User: What surface does this 65-residue minibinder cover on the bacterial [ribosomal protein bS18]-alanine N-acetyltransferase?

Target: MVDLGPDHLPRLMEIERRSFASPWREGDFLYWFGFTGALCLGWAEADGLVAYALGYRRDQSFHLTSLAVVPERRRQGVAWTLLQRVLRWAADQGATRCTLEVRATNGAALRLYARAGFRQMERRAGYYEDPPDDGVIMEIEIL

Starting binder: MTLEEIAERLAERVEERGGPEEARRLVERLLEEPTEENFRALADYMFENEPSSLMGLSRPGEQEV

Backbone model:
Amino acid sequence: MVDLGPDHLPRLMEIERRSFASPWREGDFLYWFGFTGALCLGWAEADGLVAYALGYRRDQSFHLTSLAVVPERRRQGVAWTLLQRVLRWAADQGATRCTLEVRATNGAALRLYARAGFRQMERRAGYYEDPPDDGVIMEIEIL
Amino acid sequence: MTLEEIAERLAERVEERGGPEEARRLVERLLEEPTEENFRALADYMFENEPSSLMGLSRPGEQEV
């Protein structure tokens, strides 16, 4: 596991382009490197970064903004391991809750977060675009 | 990447998207003094206003596992 910074931008943007129809741009990532309480965590292997998690702490809550795994490493426990490290980091920073949003049609992510103990708090119609999708807001209590 | 380079990129983003007077003041301060404190102040402000502002994320975060 490695801490991500501006020097990782080219690889982060590459993973974004391979993962999402509307990838984040450089400016989106630059906020993360400046934001107080931000987590920028990567999983690196011999051939480079294969996954990352971005989130931030606000008060007693930690928000997991993005979690992405390159296509060839999906369904191999990478996201689960990274998520456990994220939750541990949040607890170490004093967070008592972790929140996230996810596409209502993203069955794999929904199952991952349910397995981890997240519960659905809200569904927001039309939260995502390209393609259109509802957003499911999920939360876990961190003890 | 240096704080000066980061400041220039964020200033361009704020200019491109438009924004409230406070965001522009924070960008000007960061450009004048590219310190970690001023970078954090701008980033924190933009996150606090992200839900209704195009100056924040270009889209909500995503999950692909």

Expert: The site spans an aromatic-rich stretch from target W24 to F35, a strand from T65 to V69, and nearby loops and helices. All structures and binding outcomes here are computed predictions, not measurements.

User: Will the target be bound less tightly after the first step, binder edits L54I and E62H?

Expert: No, more tightly, by prediction, and both edits carry forward. The starting binder has no reliable placement. Now I54 rests against target Y31, while H62 hydrogen-bonds to target E16, packs against F20, W24 and S66, and pairs its backbone with T65 and L67. Either edit could be responsible.

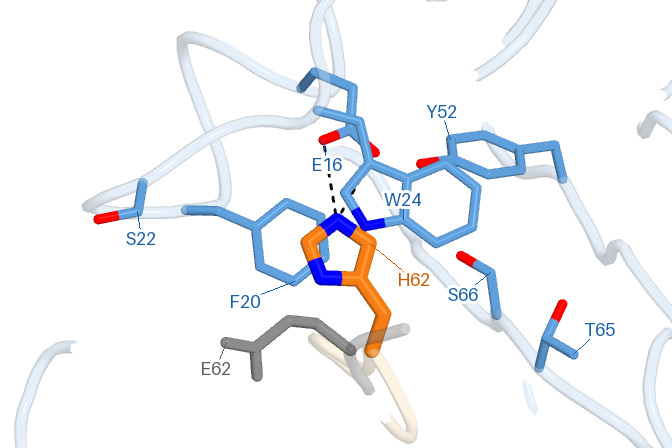
E62H near target E16, F20 and W24, with the old side chain gray, the new one orange and target residues blue. Each close-up shows one of several predicted models, with close polar atoms joined by dashes; some don't hold up in repeat predictions, and the text doesn't count them.

User: Do I6V and E64R compromise binding relative to the running best?

Expert: Yes, they compromise predicted binding and are dropped. Binder I6 touches target P6, and binder E64 forms a salt bridge with target R74. The variant cannot be placed confidently, so charge repulsion is only a possible explanation.

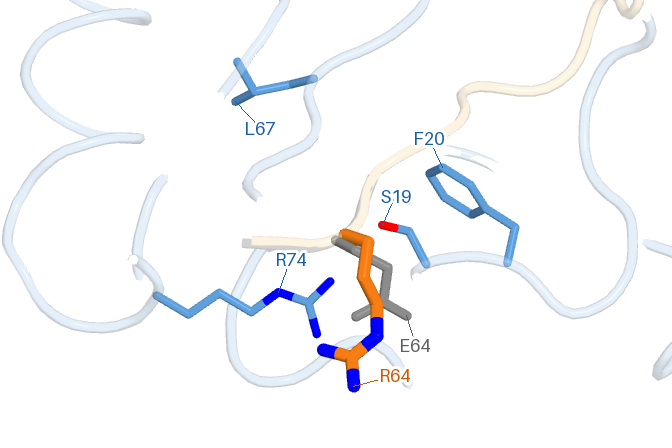
E64R beside target S19, F20 and R74.

User: Determine whether binding rises after V14I and E64R.

Expert: No, predicted binding falls, and neither stays. Binder V14 only grazes target Y31, while E64R again removes the acidic partner of target R74. The variant's placement is too uncertain to read new contacts.

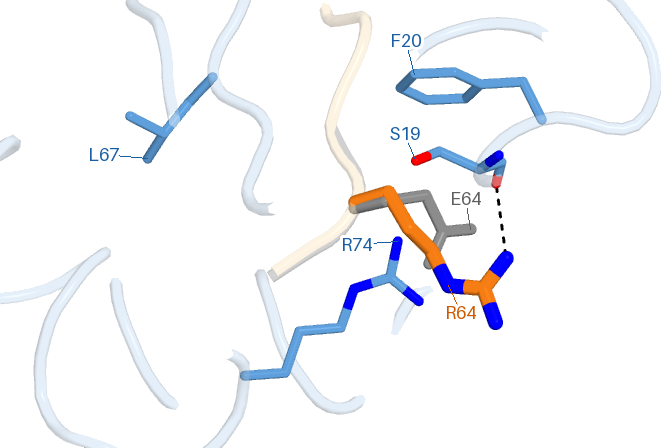
E64R with target F20, L67 and R74.

User: Can R40N and A43L be regarded as beneficial for engaging the target?

Expert: No, they are predicted to be highly detrimental and are discarded. Binder R40 skims target G34 and T36, whereas A43 nestles against target Y31, G34 and F35. Leucine may crowd that spot, though no dependable pose emerges to show it.

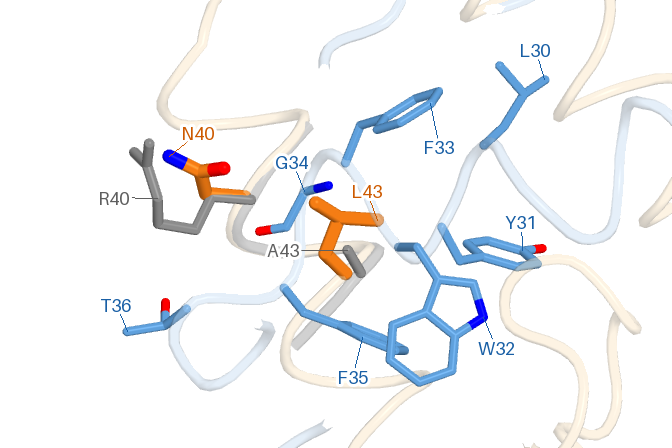
A43L and R40N laid onto the earlier pose, near target Y31, G34 and T36.

User: Would R13D with A43S be considered affinity-maturing?

Expert: Yes, the pair matures predicted affinity and is kept. Binder position 13 trades a salt bridge with target D28 for packing against G27 and Y31 and a hydrogen bond to Y31. Binder R17 takes over the bridge. S43, still small, keeps target Y31 and G34 but loses F35. Neither edit can be credited alone.

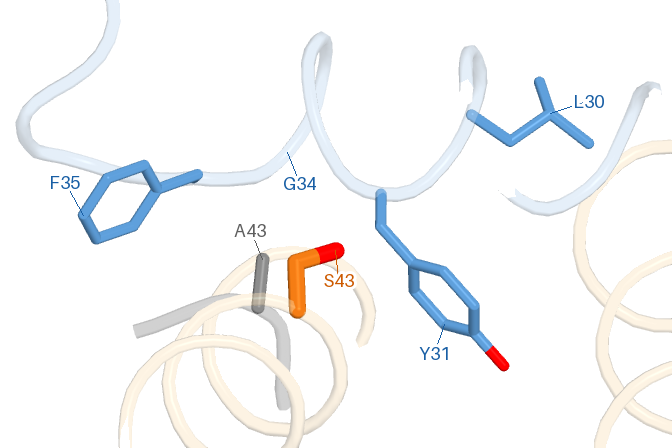
A43S against target Y31, G34 and F35.

User: On this background, will the target be bound less tightly after I6V and E64R?

Expert: No, more tightly in the model, so both join the running best. Binder V6 touches target L30 as well as P6. R64 retains backbone pairing with target L67 and V69, although like charges replace the salt bridge at target R74. This same pair loses before R13D and A43S arrive, so its effect depends on background, and charge alone cannot explain it.

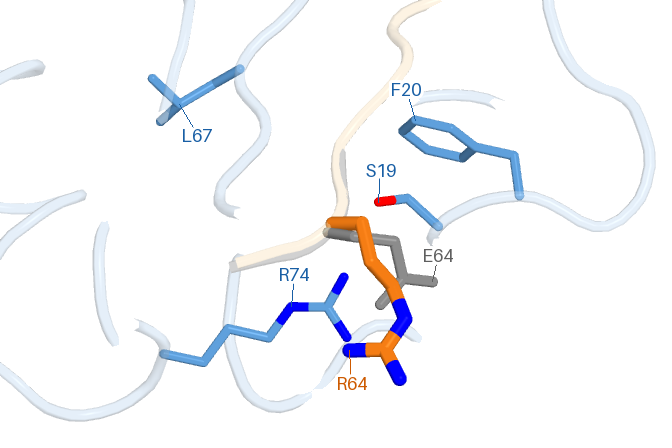
E64R alongside target S19, L67 and R74.

User: Does F47L compromise binding?

Expert: Yes, modelled binding suffers, so F47 stays. Both side chains contact target W32 and F35, and leucine adds target Y56 and a backbone hydrogen bond to R58. Those gains don't explain the decline; perhaps a ring suits these aromatic neighbors better.

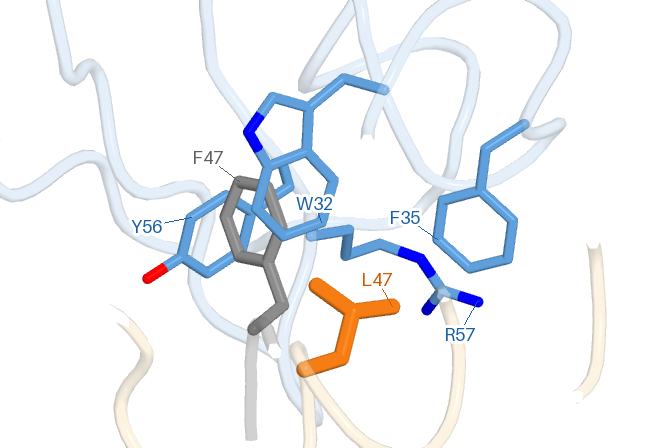
F47L near target W32, F35 and Y56, with the old binder laid onto the new pose.

User: Determine whether binding rises after M1Q and H62L.

Expert: No, computed binding falls sharply, and both are dropped. Binder Q1 keeps methionine's contacts with target P6 and D7. L62 retains strand pairing and target F20, but loses the hydrogen bonds to target E16 and W24, which leucine's side chain cannot make. That loss is the likelier cause.

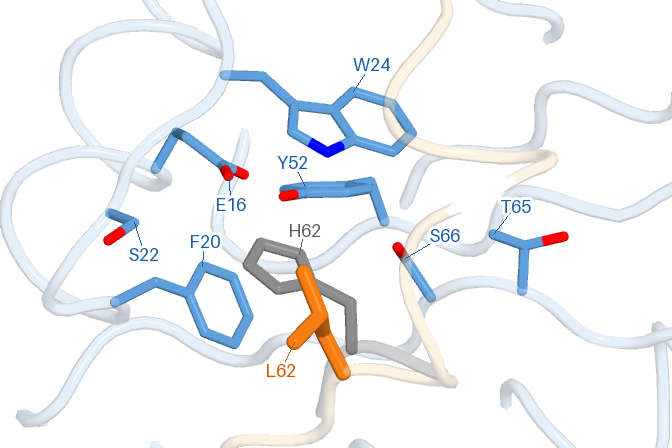
H62L among target E16, F20 and W24.

User: Can Q63V be regarded as beneficial?

Expert: Yes, it is predicted to be beneficial and carries forward. Glutamine hydrogen-bonds to target Y113 and the E101 backbone; valine instead packs against target L67 and A109. The backbone bond to target N106 persists. Valine's nonpolar surface and preference for strands may outweigh the lost bonds.

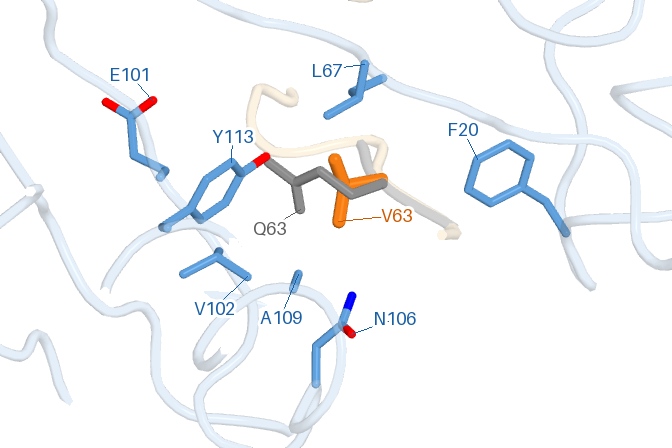
Q63V amid target L67, A109 and Y113.

User: Would D44N count as affinity-maturing?

Expert: Yes, expected affinity improves, and N44 is kept. Both residues hydrogen-bond to the side chain and backbone of target T36, so contacts don't explain the gain. A neutral amide may cost less to withdraw from water.

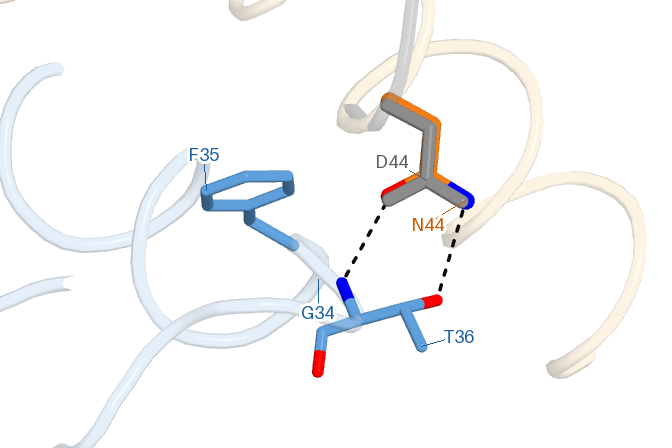
D44N beside target G34, F35 and T36.

User: Will the target be held less tightly after M46I and V65I?

Expert: Yes, far less tightly by prediction, so neither stays. Binder position 46 still meets target Y31. I65 adds target V69 to valine's contacts with L67, A79, A108, A109 and L112, but hydrogen bonds from binder M55 and R64 vanish. Either altered shape might shift the fit.

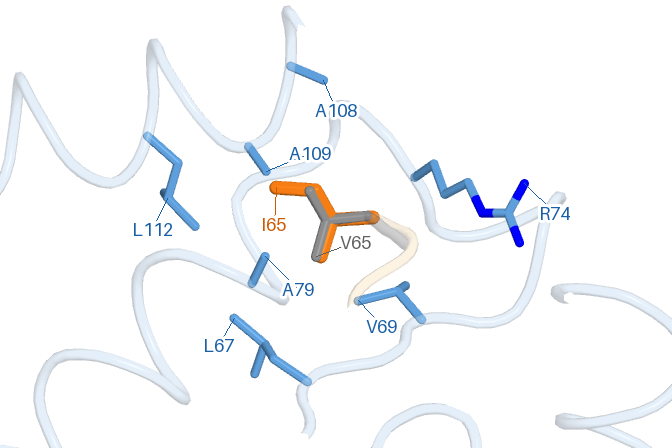
V65I among target L67, V69, A79 and L112.

User: Does H62T compromise binding relative to the running best?

Expert: Yes, it compromises predicted binding, and H62 remains. Threonine keeps the strand pairing and hydrogen-bonds to target S66, but loses histidine's bonds to target E16 and W24. It is probably too short to span them.

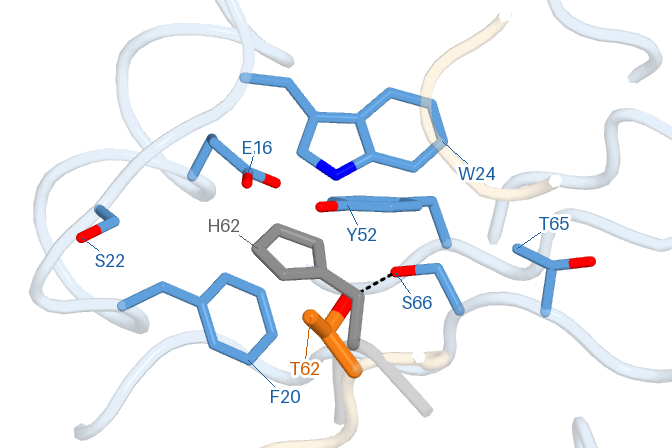
H62T near target E16, W24 and S66.

User: Determine whether binding rises after V14L.

Expert: No, modelled binding stays about flat, so V14 remains. Either residue only brushes target Y31, suggesting that this position is peripheral.

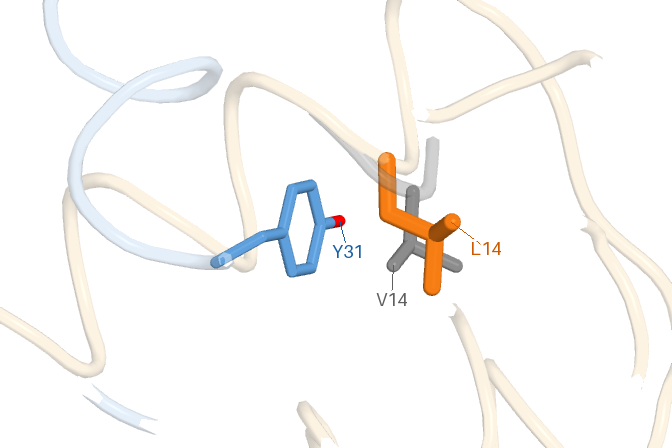
V14L beside target Y31.

User: Can L57A be regarded as beneficial?

Expert: No, it is predicted to be detrimental and is dropped. Leucine leans on target Y56, whereas alanine merely grazes target W24. Binder I54 and M55 also lose contacts with target W32, so leucine may brace this binder loop.

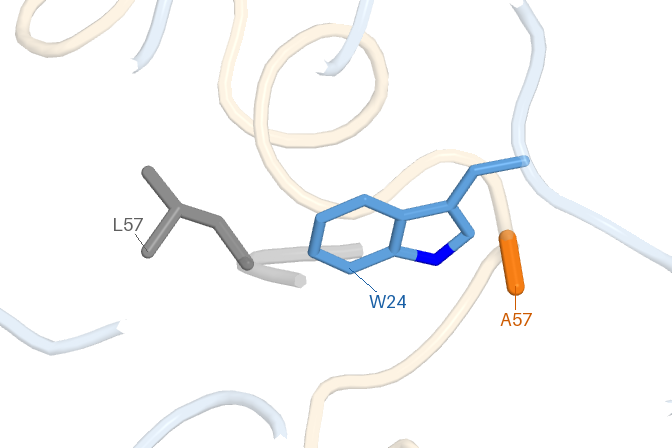
L57A near target W24, with the old binder laid onto the new pose.

User: Would L10Y with P60M mature affinity?

Expert: No, this step severely erodes predicted affinity and is discarded. Binder Y10 keeps leucine's contacts with target L30 and Y31, but binder M1, V6 and R9 lose target L30. P60 lies against target E101 and hydrogen-bonds through its backbone to Y128; methionine scarcely reaches Y128. Added bulk or lost proline rigidity could be responsible.

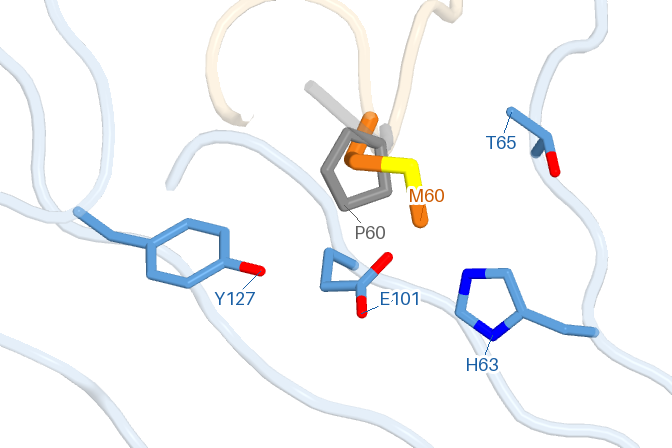
P60M near target T65, E101 and Y127.

User: Will the target be bound less tightly after L10E?

Expert: Yes, less tightly in the model, so L10 stays. Glutamate keeps target Y31 but loses L30, and its charge probably suits this nonpolar patch poorly.

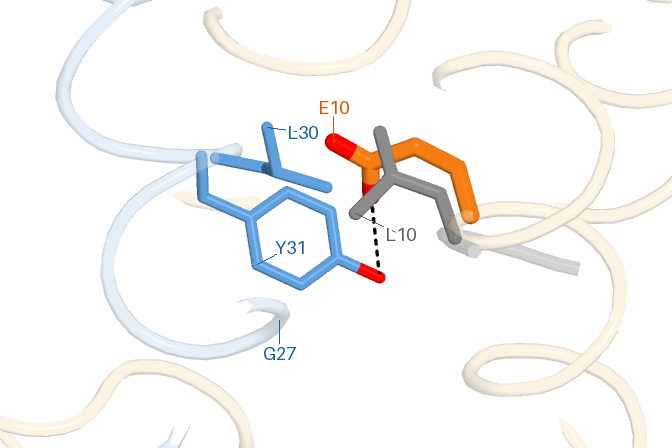
L10E against target G27, L30 and Y31.

User: Do S43R and V65I compromise binding?

Expert: Yes, predicted binding suffers greatly, and both are dropped. Binder R43 adds contact with target F35 and hydrogen bonds to the F33 and G34 backbone, and I65 again reaches target V69. However, binder F39 loses target L30 and F33. Crowding at either edit is plausible.

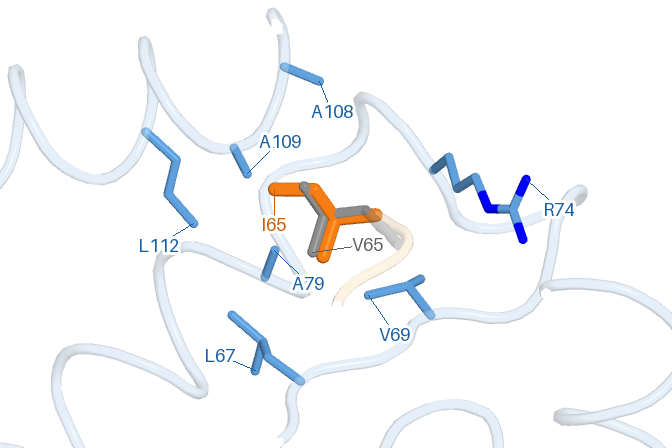
V65I surrounded by target V69, A108, A109 and L112.

User: Can S43D be regarded as beneficial?

Expert: No, it is computed to be strongly detrimental, and S43 stays. Serine fits against target Y31 and G34, while the aspartate variant has no trustworthy placement. This close approach may not tolerate a larger, charged group.

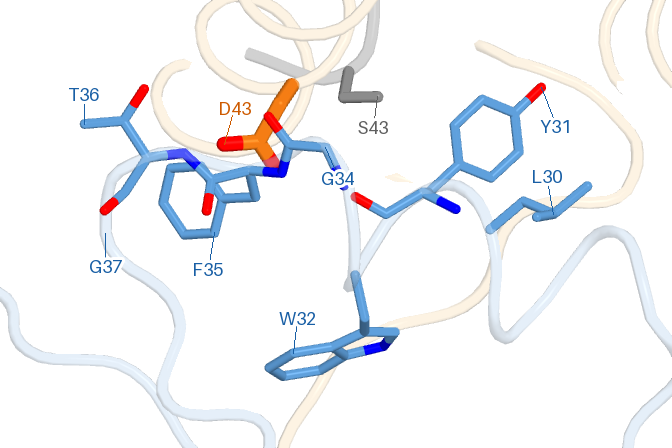
S43D laid onto the earlier pose, near target Y31, G34 and F35.

User: Would H62E with R64K be considered affinity-maturing?

Expert: No, the pair erodes predicted affinity and is not kept. Binder E62 gains a salt bridge with target R103 but loses histidine's bonds to target E16 and W24. K64 preserves most of arginine's contacts, except the hydrogen bond to the target S19 backbone. Either loss may matter.

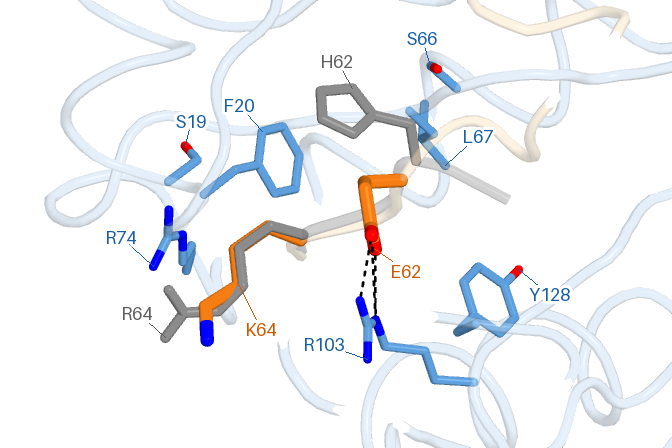
H62E and R64K with target F20, R74 and R103.

User: Which design is best overall?

Expert: The one carrying I6V, R13D, A43S, D44N, L54I, E62H, Q63V and E64R. It has a confidently modelled interface and is predicted to bind far better than the start.

Final binder: MTLEEVAERLAEDVEERGGPEEARRLVERLLEEPTEENFRALSNYMFENEPSSIMGLSRPGHVRV

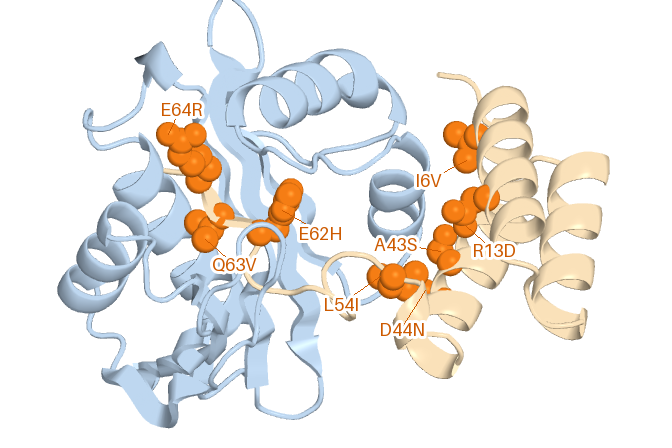
The final complex, with the target pale blue, the binder pale orange and side chains changed from the start as orange spheres.

User: What does this target want from a binder?

Expert: The predictions favor two contact regions. One is a binder strand paired with target T65 to V69, with histidine at 62 to reach target E16 and W24, and compact, nonpolar valines at 63 and 65. Arginine at 64 is accommodated, depending on background.

The other covers the target's aromatic-rich stretch and nearby Y56 with hydrophobic binder residues L10, F47, I54 and L57. Binder D13 hydrogen-bonds to target Y31, position 43 stays small, and neutral N44 meets target T36.

The predictions disfavor acidic residues at binder positions 10 and 43, shortening L57, removing the F47 ring and replacing H62. Extra bulk at 10, 43 or 65 and replacing P60 also look risky, though that evidence comes from paired edits.